An arginine on one of the target's strands, flanked by hydrophobic residues, is the most distinctive feature of this site. The target is the RNA-binding protein Hfq from Alphaproteobacteria, and the binder is an antibody Fv. All structures and binding outcomes here come from computation, with nothing measured.

Target sequence: MDSHNVQDVFLSHLHTKRTPVTVFLMNGIRLLGTIDSFDKFSLVLRRDRHSQIVYKHTISTIVPLTVVQLFERQGSPQQGRTLSLRS

Starting Fv: VH: QVQLQESGPGLVKPSETLSVTCTVSGGSISSALTSWGWIRQPPGKGLEWIGSIYNTRKPNYNPSLKSRVTISVDTSKNQFSLKLSSVTAADTAVYYCARGVYVDSDYPFIIISSGFAHWGQGTLVTVSS VL: DIQMTQSPSTLSASVGDSVTITCRASQSISNNLAWYQQKPGKAPKLLIYKASSLQSGVPSRFSGSGSGTEFTLTISSLQPDDFATYYCQQLYGYPYTFGQGTKLEIK

Computed backbone of the complex, before any changes:
Amino acid sequence: MDSHNVQDVFLSHLHTKRTPVTVFLMNGIRLLGTIDSFDKFSLVLRRDRHSQIVYKHTISTIVPLTVVQLFERQGSPQQGRTLSLRS
Amino acid sequence: QVQLQESGPGLVKPSETLSVTCTVSGGSISSALTSWGWIRQPPGKGLEWIGSIYNTRKPNYNPSLKSRVTISVDTSKNQFSLKLSSVTAADTAVYYCARGVYVDSDYPFIIISSGFAHWGQGTLVTVSS
Amino acid sequence: DIQMTQSPSTLSASVGDSVTITCRASQSISNNLAWYQQKPGKAPKLLIYKASSLQSGVPSRFSGSGSGTEFTLTISSLQPDDFATYYCQQLYGYPYTFGQGTKLEIK
């Protein structure tokens, strides 16, 4: 709706692109998922077949797993999540 | 195989800036779910975490060094660097770069660090007149 | 900062023995704990992550346990290659502090 809001532009882009994100909570917990929906106060993270509401006031930072260029259509490739330890 | 190699001057004068660069091969510095860290070890002593960068974002630093330390990334060279300003003899150490990944925890959505599985061989930096 | 205290500081043992090294956190870190082995002149080697998960390529005689504030590394049937210094590291919160180390020496 309001495209001048930096937060809404950022979240809408991540939602539309289905970009996996790491959500850093204020307490240091890190959540991995995609943004399924959001409103003024909250967002819904999806991962596999699970969903979780996260209230925006608990969020410190949202970090996309791949490089995000808000104004480019040739965005970073979306790799499958790899959560294994490698040596 | 991901490999890390430290490089930089082995001798630094007191009050100057220590600089070490880590060159990453066999993988990308921009890899998802990856943390790039600097750890040091004074001769005969234990390990000290200096700081880390997650996914080329803003670094996190050990508070004991925060006013003097900068970690930066050069994605075009596949490198990340450590600068430590205003050094004293207490900063003499072997400096390691290391790579760690984030893995699933026991709780849905939550990811946690798996520690540092890949290390450079280390480079000794001596602070001496 | 979360302090990590290892005990003992030095441990003497013979080939074939089983030993346990402990690591205590000053506050709960859940299972956010890694164990490393380091030999003189070498970089640390990751052994255990998430308190009990064995890193790929590490022999099964190494095992980790614990949660909260108390953690152990157990090495069963010691081999000559196991005489080294061992470090724990908490990865719950910044700064990612290490224990002071435990030197495992041949008796």

Numbering is sequential along each chain. Initially, heavy-chain Phe109 and Ile111 in CDR-H3 make backbone hydrogen bonds with target Leu32 and Arg30. Heavy-chain Tyr102 and light-chain Tyr94 and Tyr96 also hydrogen-bond to that arginine, while CDR-H1 and CDR-H2 cover target Phe24, Val63 and Leu65.

The first trial pairs heavy-chain Ile111Glu with light-chain Gln55Leu. Ile111 lies against target Arg30 and Leu32, whereas Gln55 in CDR-L2 has no lasting contact. Predicted affinity falls sharply, and no reliable pose emerges. A charge beside the leucine is a plausible cause, though the mutations are not separated.

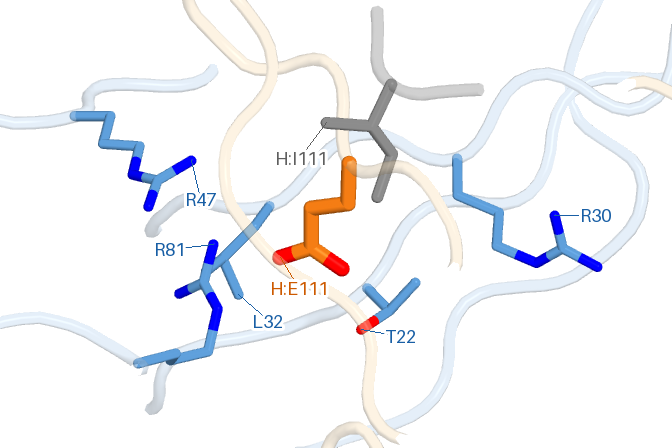
Heavy-chain Ile111Glu near target Arg30 and Leu32, with the old side chain gray, the new one orange and target residues blue. Here and below, any dashes link polar atoms that lie close in one sampled model; the description keeps to bonds found in a majority of the models.

Trial 2 makes heavy-chain Ser30Thr/Arg57Ala/Val101Asp, one mutation in each CDR. Only Arg57 touches the target, at Val63. Predicted affinity rises, and this becomes the current lead. The pose moves, none of the new residues makes a stable contact, and heavy-chain Tyr102 loses its bond to target Arg30. The contacts don't explain the gain.

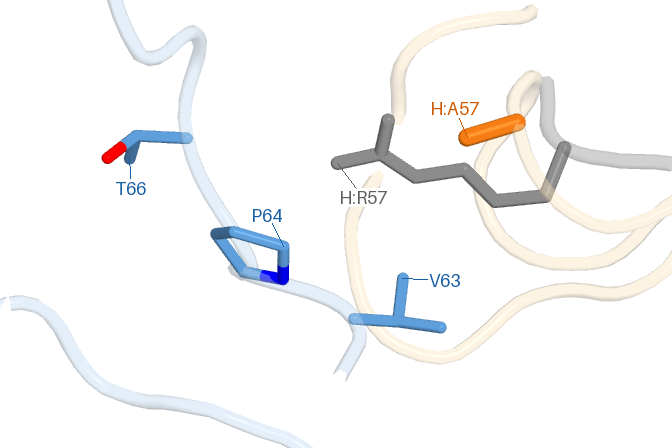
Heavy-chain Arg57Ala with target Val63, Pro64 and Thr66.

Heavy-chain Tyr107Asp changes a CDR-H3 residue that stays clear of the target. It is predicted to be helpful and joins the current lead. The aspartate makes no contact either, but neighboring Pro108 now bonds through its backbone to target Arg47 and rests on His50. The benefit may come from how the loop settles.

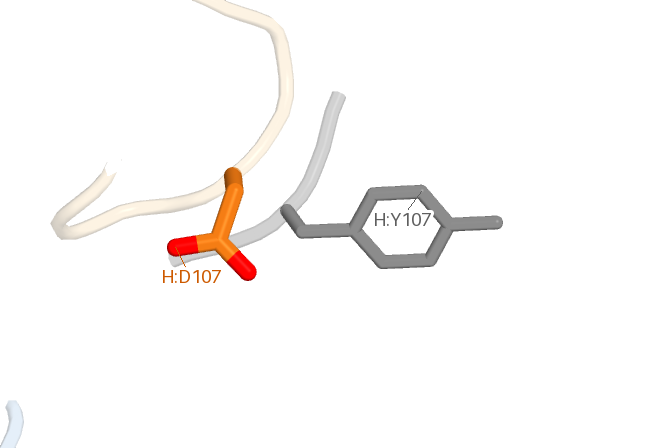
Heavy-chain Tyr107Asp, with no target residue near enough to draw.

Next is heavy-chain Thr30Ser/Tyr54Leu/Ser113Asn. Tyr54 in CDR-H2 hydrogen-bonds to target Thr22 and covers Thr22, Phe24 and Val63. Ser113 grazes target Arg30, and Thr30 is out of contact. The combination is predicted to be very harmful. Leu54 gives up the hydrogen bond and Val63, while the other positions look much as before. Suspicion falls on the missing ring or its hydroxyl.

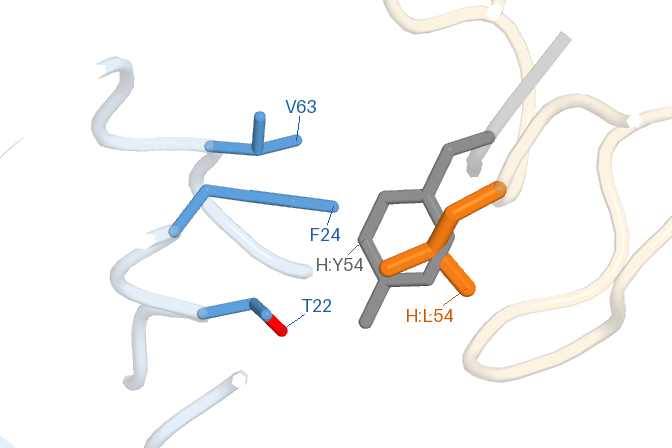
Heavy-chain Tyr54Leu with target Thr22, Phe24 and Val63.

Heavy-chain Tyr54Phe removes only the hydroxyl that bonds to target Thr22. Predicted affinity holds steady, and the current lead is retained. Phenylalanine still covers target Thr22, Phe24 and Val63, which suggests that the ring matters more than the hydrogen bond.

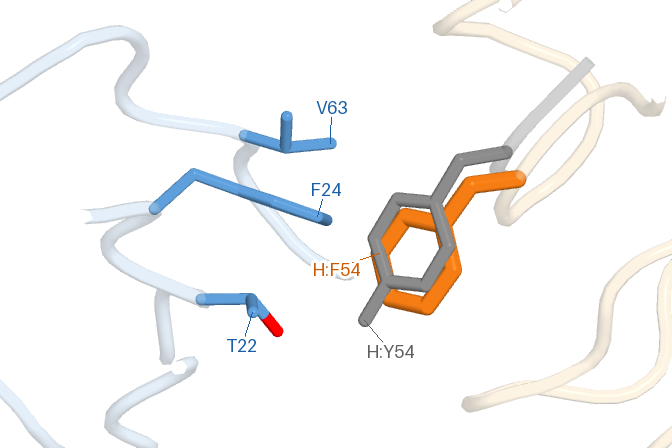
Heavy-chain Tyr54Phe beside target Thr22, Phe24 and Val63.

Trial 6 combines heavy-chain Thr30Ile/Asp104Glu with light-chain Tyr94His. Asp104 forms a salt bridge with target Arg47, Tyr94 brushes target Phe24, and Thr30 touches nothing. Predicted affinity falls. Glu104 keeps the salt bridge and adds packing on Arg47, but His94 is out of contact and the pose changes. No single mutation can be blamed.

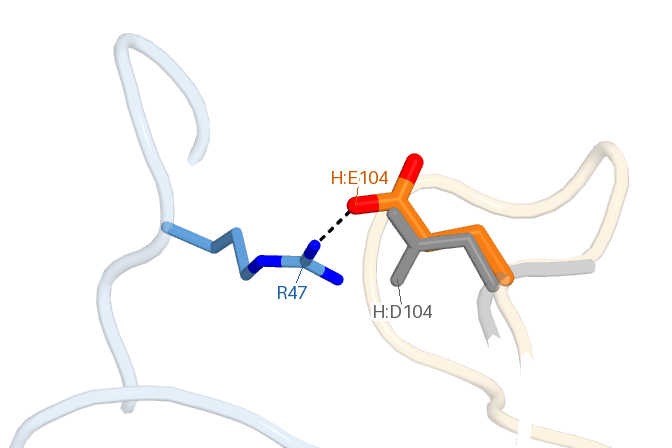
Heavy-chain Asp104Glu with target Arg47.

Heavy-chain Thr56Pro in CDR-H2 and light-chain Pro95Val in CDR-L3 both replace residues without stable contacts. Together they are predicted to be helpful, and both enter the current lead. Pro56 only skims target Val63 and Val95 makes no contact, but the binder repositions. Heavy-chain Tyr102 regains its bond to target Arg30, the light-chain Gly93 backbone adds another, and light-chain Tyr94 settles onto target Phe24. Adding one proline and removing another probably reshapes the loops.

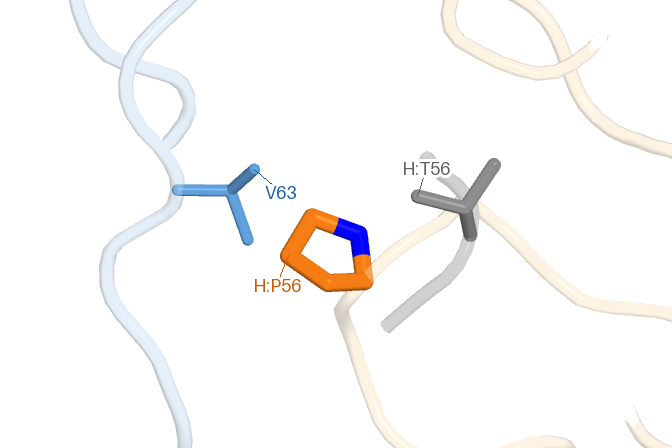
Heavy-chain Thr56Pro near target Val63, with the old binder laid onto the new pose.

In trial 8, heavy-chain Leu33Ser/Ile111Glu replaces both residues that pack against target Leu32. Leu33 in CDR-H1 also reaches target Leu65, and Ile111 holds target Arg30. Predicted affinity falls steeply. Ser33 hardly reaches either leucine, and Glu111 keeps its Arg30 contacts but leaves Leu32. Heavy-chain Lys58 picks up target Phe24, Thr61 and Val63, apparently too little to offset uncovering a hydrophobic patch.

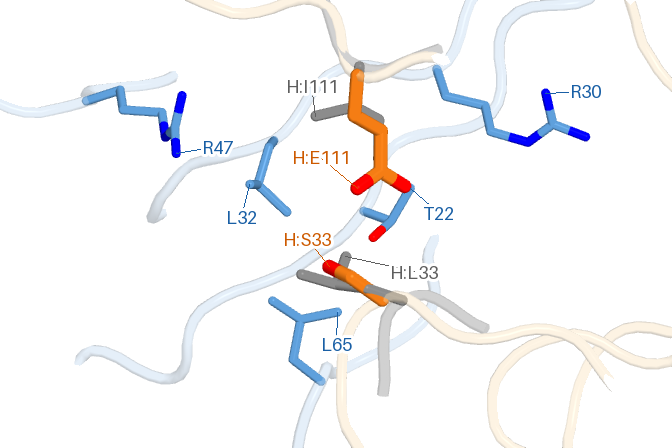
Heavy-chain Leu33Ser/Ile111Glu with target Arg30, Leu32 and Leu65.

Light-chain Tyr96Trp replaces a CDR-L3 tyrosine that hydrogen-bonds to target Arg30. It is predicted to be harmless, without displacing the current lead. Tryptophan makes no lasting contact, so the bond seems dispensable, perhaps because the arginine has other partners.

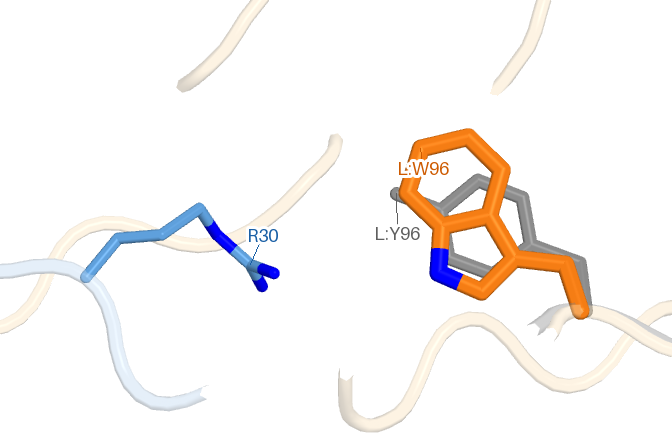
Light-chain Tyr96Trp with target Arg30.

Trial 10 is heavy-chain Leu33Phe/Tyr102Phe/Pro108Ser. Leu33 sits on target Leu32 and Leu65, Tyr102 packs and bonds with target Arg30, and Pro108 engages target Arg47 and His50. The set is predicted to be harmful. Phe33 keeps both leucines and adds target Leu83, but Phe102 cannot make the hydrogen bond and Ser108 loses His50. Either loss, or the extra bulk at 33, could be responsible.

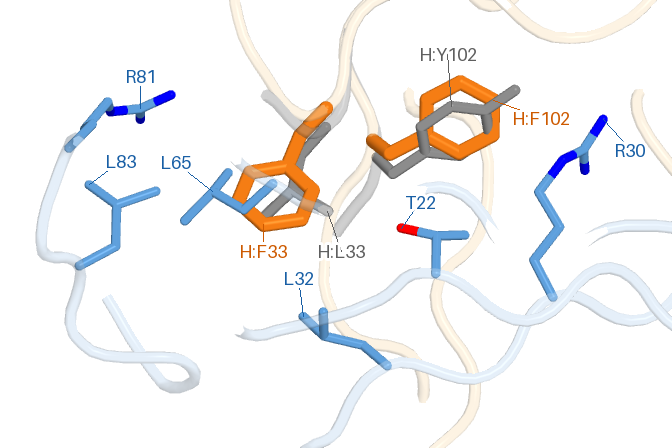
Heavy-chain Leu33Phe/Tyr102Phe with target Arg30, Leu32, Leu65 and Leu83.

Heavy-chain Tyr102Asp/Pro108Leu revisits the tyrosine on target Arg30 and the proline by target Arg47 and His50. Predicted affinity is essentially unchanged, so neither is adopted. Asp102 forms a salt bridge with Arg30, and Leu108 preserves the proline's contacts. Heavy-chain Tyr54 also switches from target Thr22 to Arg30. The new residues seem to do the old jobs by different means.

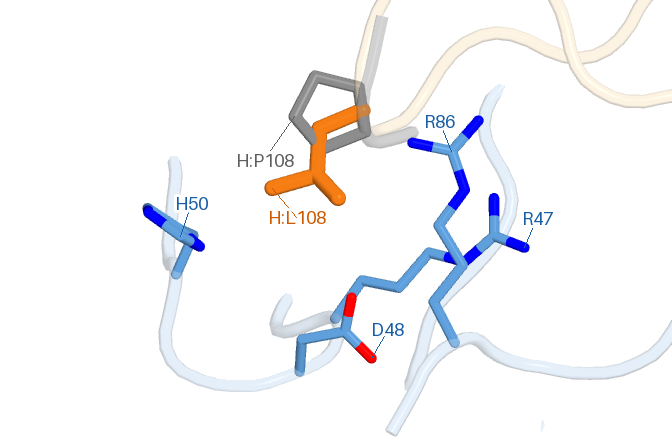
Heavy-chain Pro108Leu near target Arg47 and His50, with the old binder laid onto the new pose.

Heavy-chain Phe109Pro/Ile111Tyr alters the CDR-H3 residues whose backbones bond to target Leu32 and Arg30. The Phe109 ring also nestles among target Leu31, Leu45 to Arg47 and His50 to Gln52. A large fall in predicted affinity follows, and the complex cannot be modelled with confidence. Proline lacks a backbone NH and may break the pairing, while tyrosine may crowd the isoleucine's space.

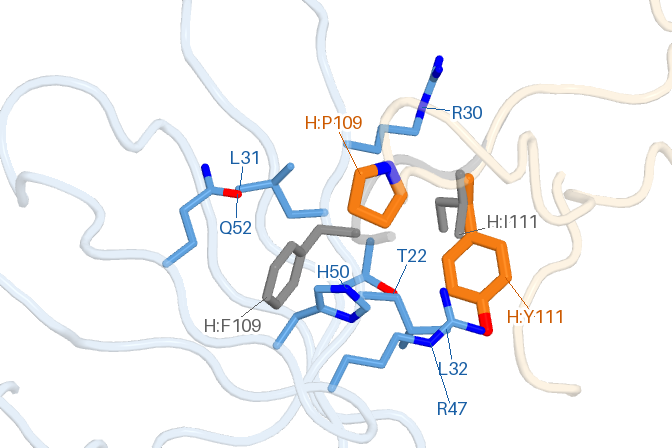
Heavy-chain Phe109Pro/Ile111Tyr laid onto the earlier design's pose, near target Arg30, Leu32, His50 and Gln52.

Trial 13 joins heavy-chain Thr30Ser, away from the target, with light-chain Tyr96Phe, which removes a hydroxyl bonded to target Arg30. The pair is predicted to be harmless, and the current lead stands. Ser30 makes no contact and Phe96 just grazes the arginine, again suggesting that this bond is optional.

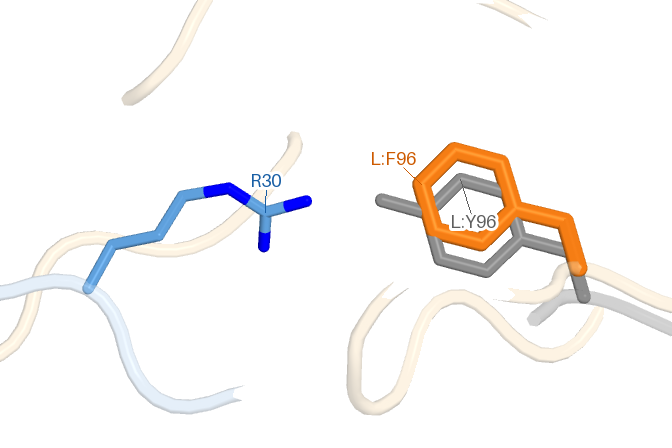
Light-chain Tyr96Phe with target Arg30.

With heavy-chain Leu33Gly/Tyr102Thr/Ile110Arg, the affected contacts are Leu33 on target Leu32 and Leu65, Tyr102 on target Arg30, and Ile110 on target Ile29. Predicted affinity falls a long way. Gly33 loses both leucines and Thr102 scarcely reaches Arg30. Arg110 still lies on Ile29 but brings positive charge near the target arginine. All of these could contribute.

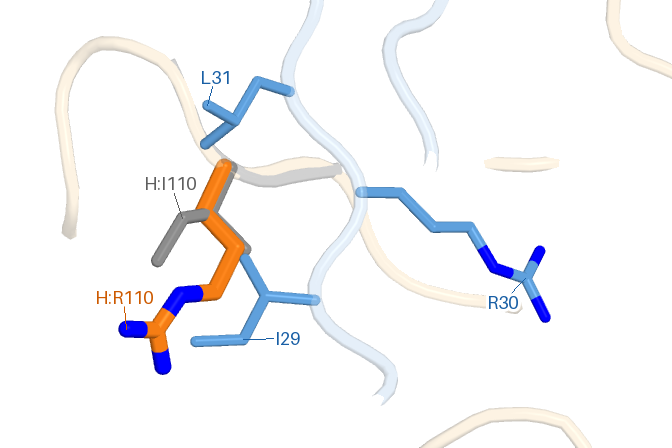
Heavy-chain Ile110Arg with target Ile29, Arg30 and Leu31.

Trial 15 makes heavy-chain Tyr54Phe/Pro59Thr and light-chain Tyr94Phe. Tyr54 covers target Thr22, Phe24 and Val63, and Pro59 has no contact. In the current lead, Tyr94 lies across target Phe24, Leu25, Gly28 and Arg30, bonding to the backbone of Leu25 and Ile29. These mutations are predicted to be harmful. Phe94 retains only Phe24 and Gly28, and Phe54 merely brushes Phe24. Since Tyr54Phe alone was tolerated, the lost Tyr94 bonds are a likelier cause, though Pro59Thr may contribute.

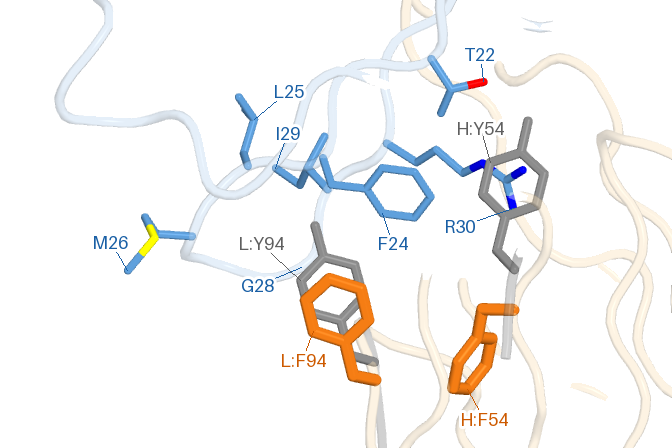
Light-chain Tyr94Phe and heavy-chain Tyr54Phe with target Phe24, Leu25, Gly28 and Ile29.

Light-chain Gly93Pro replaces the CDR-L3 glycine whose backbone bonds to target Arg30. Here predicted affinity falls. Proline rests on target Gly28 and the bond disappears, while light-chain Tyr94 loses target Phe24 and its bond to Leu25. Despite new packing from CDR-H2, the constrained backbone appears to suit this spot less well.

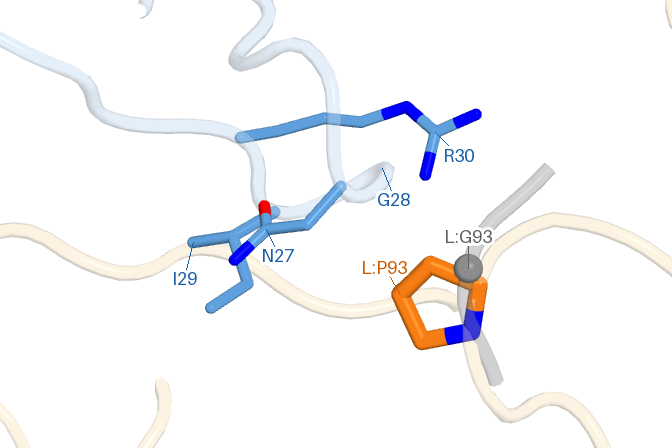
Light-chain Gly93Pro with target Asn27, Gly28, Ile29 and Arg30.

Heavy-chain Phe109Gln puts an amide in place of the ring lodged between target Leu31, Leu45 and Gln52. The mutation is predicted to be harmful. Glutamine keeps the backbone bond to target Leu32 and adds hydrogen bonds to Gln52 and the backbone of Leu45 and His50. However, it stops packing against Leu31 and Leu45 to Arg47, and heavy-chain Leu33 slips off target Leu32. The new bonds apparently cannot replace the ring's packing.

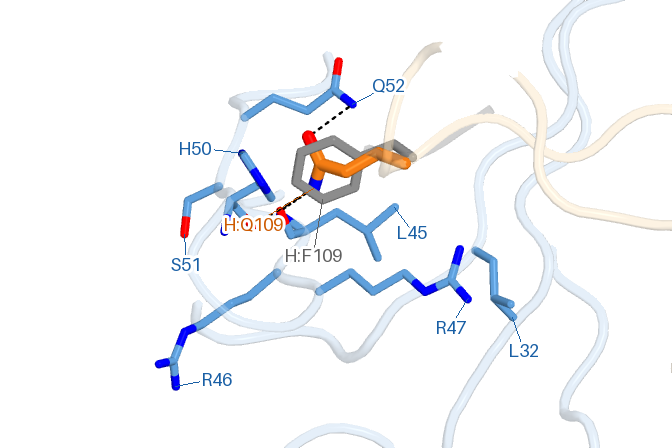
Heavy-chain Phe109Gln with target Leu45, Arg47, His50 and Gln52.

The best design is the one from trial 7, carrying heavy-chain Ser30Thr/Thr56Pro/Arg57Ala/Val101Asp/Tyr107Asp and light-chain Pro95Val. Its predicted affinity is far above the start, and its interface is modelled confidently.

Final Fv: VH: QVQLQESGPGLVKPSETLSVTCTVSGGSITSALTSWGWIRQPPGKGLEWIGSIYNPAKPNYNPSLKSRVTISVDTSKNQFSLKLSSVTAADTAVYYCARGDYVDSDDPFIIISSGFAHWGQGTLVTVSS VL: DIQMTQSPSTLSASVGDSVTITCRASQSISNNLAWYQQKPGKAPKLLIYKASSLQSGVPSRFSGSGSGTEFTLTISSLQPDDFATYYCQQLYGYVYTFGQGTKLEIK

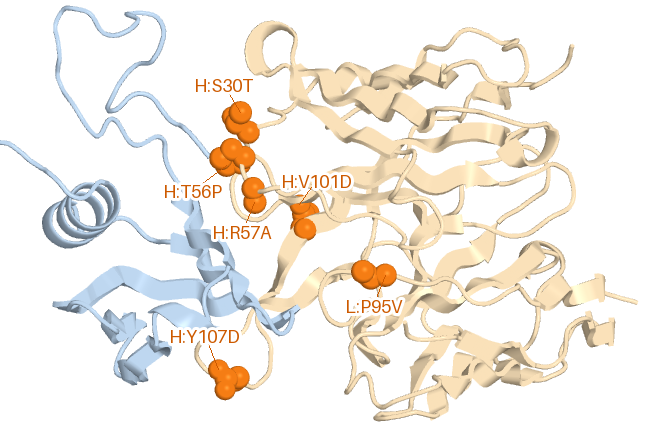
The whole final complex, with the target pale blue, the binder pale orange and side chains that differ from the start as orange spheres.

For this target, the predictions favor a CDR-H3 whose backbone pairs with target Arg30 and Leu32, with phenylalanine at heavy-chain 109. They favor hydrophobic side chains at heavy-chain 33 and 111 over target Leu32, and an aromatic ring at heavy-chain 54 over target Phe24 and Val63. Around target Arg30, the preferred partners are glycine at light-chain 93, tyrosine at light-chain 94, and tyrosine or possibly aspartate at heavy-chain 102. Light-chain 96 accepts other aromatics. Avoid proline at light-chain 93 and glutamine at heavy-chain 109. On the evidence of combined mutations, also avoid proline at heavy-chain 109, small residues at 33 and charges at 110 or 111. The predicted gains come from loop positions with little direct contact, which may help by positioning the residues that carry the interface.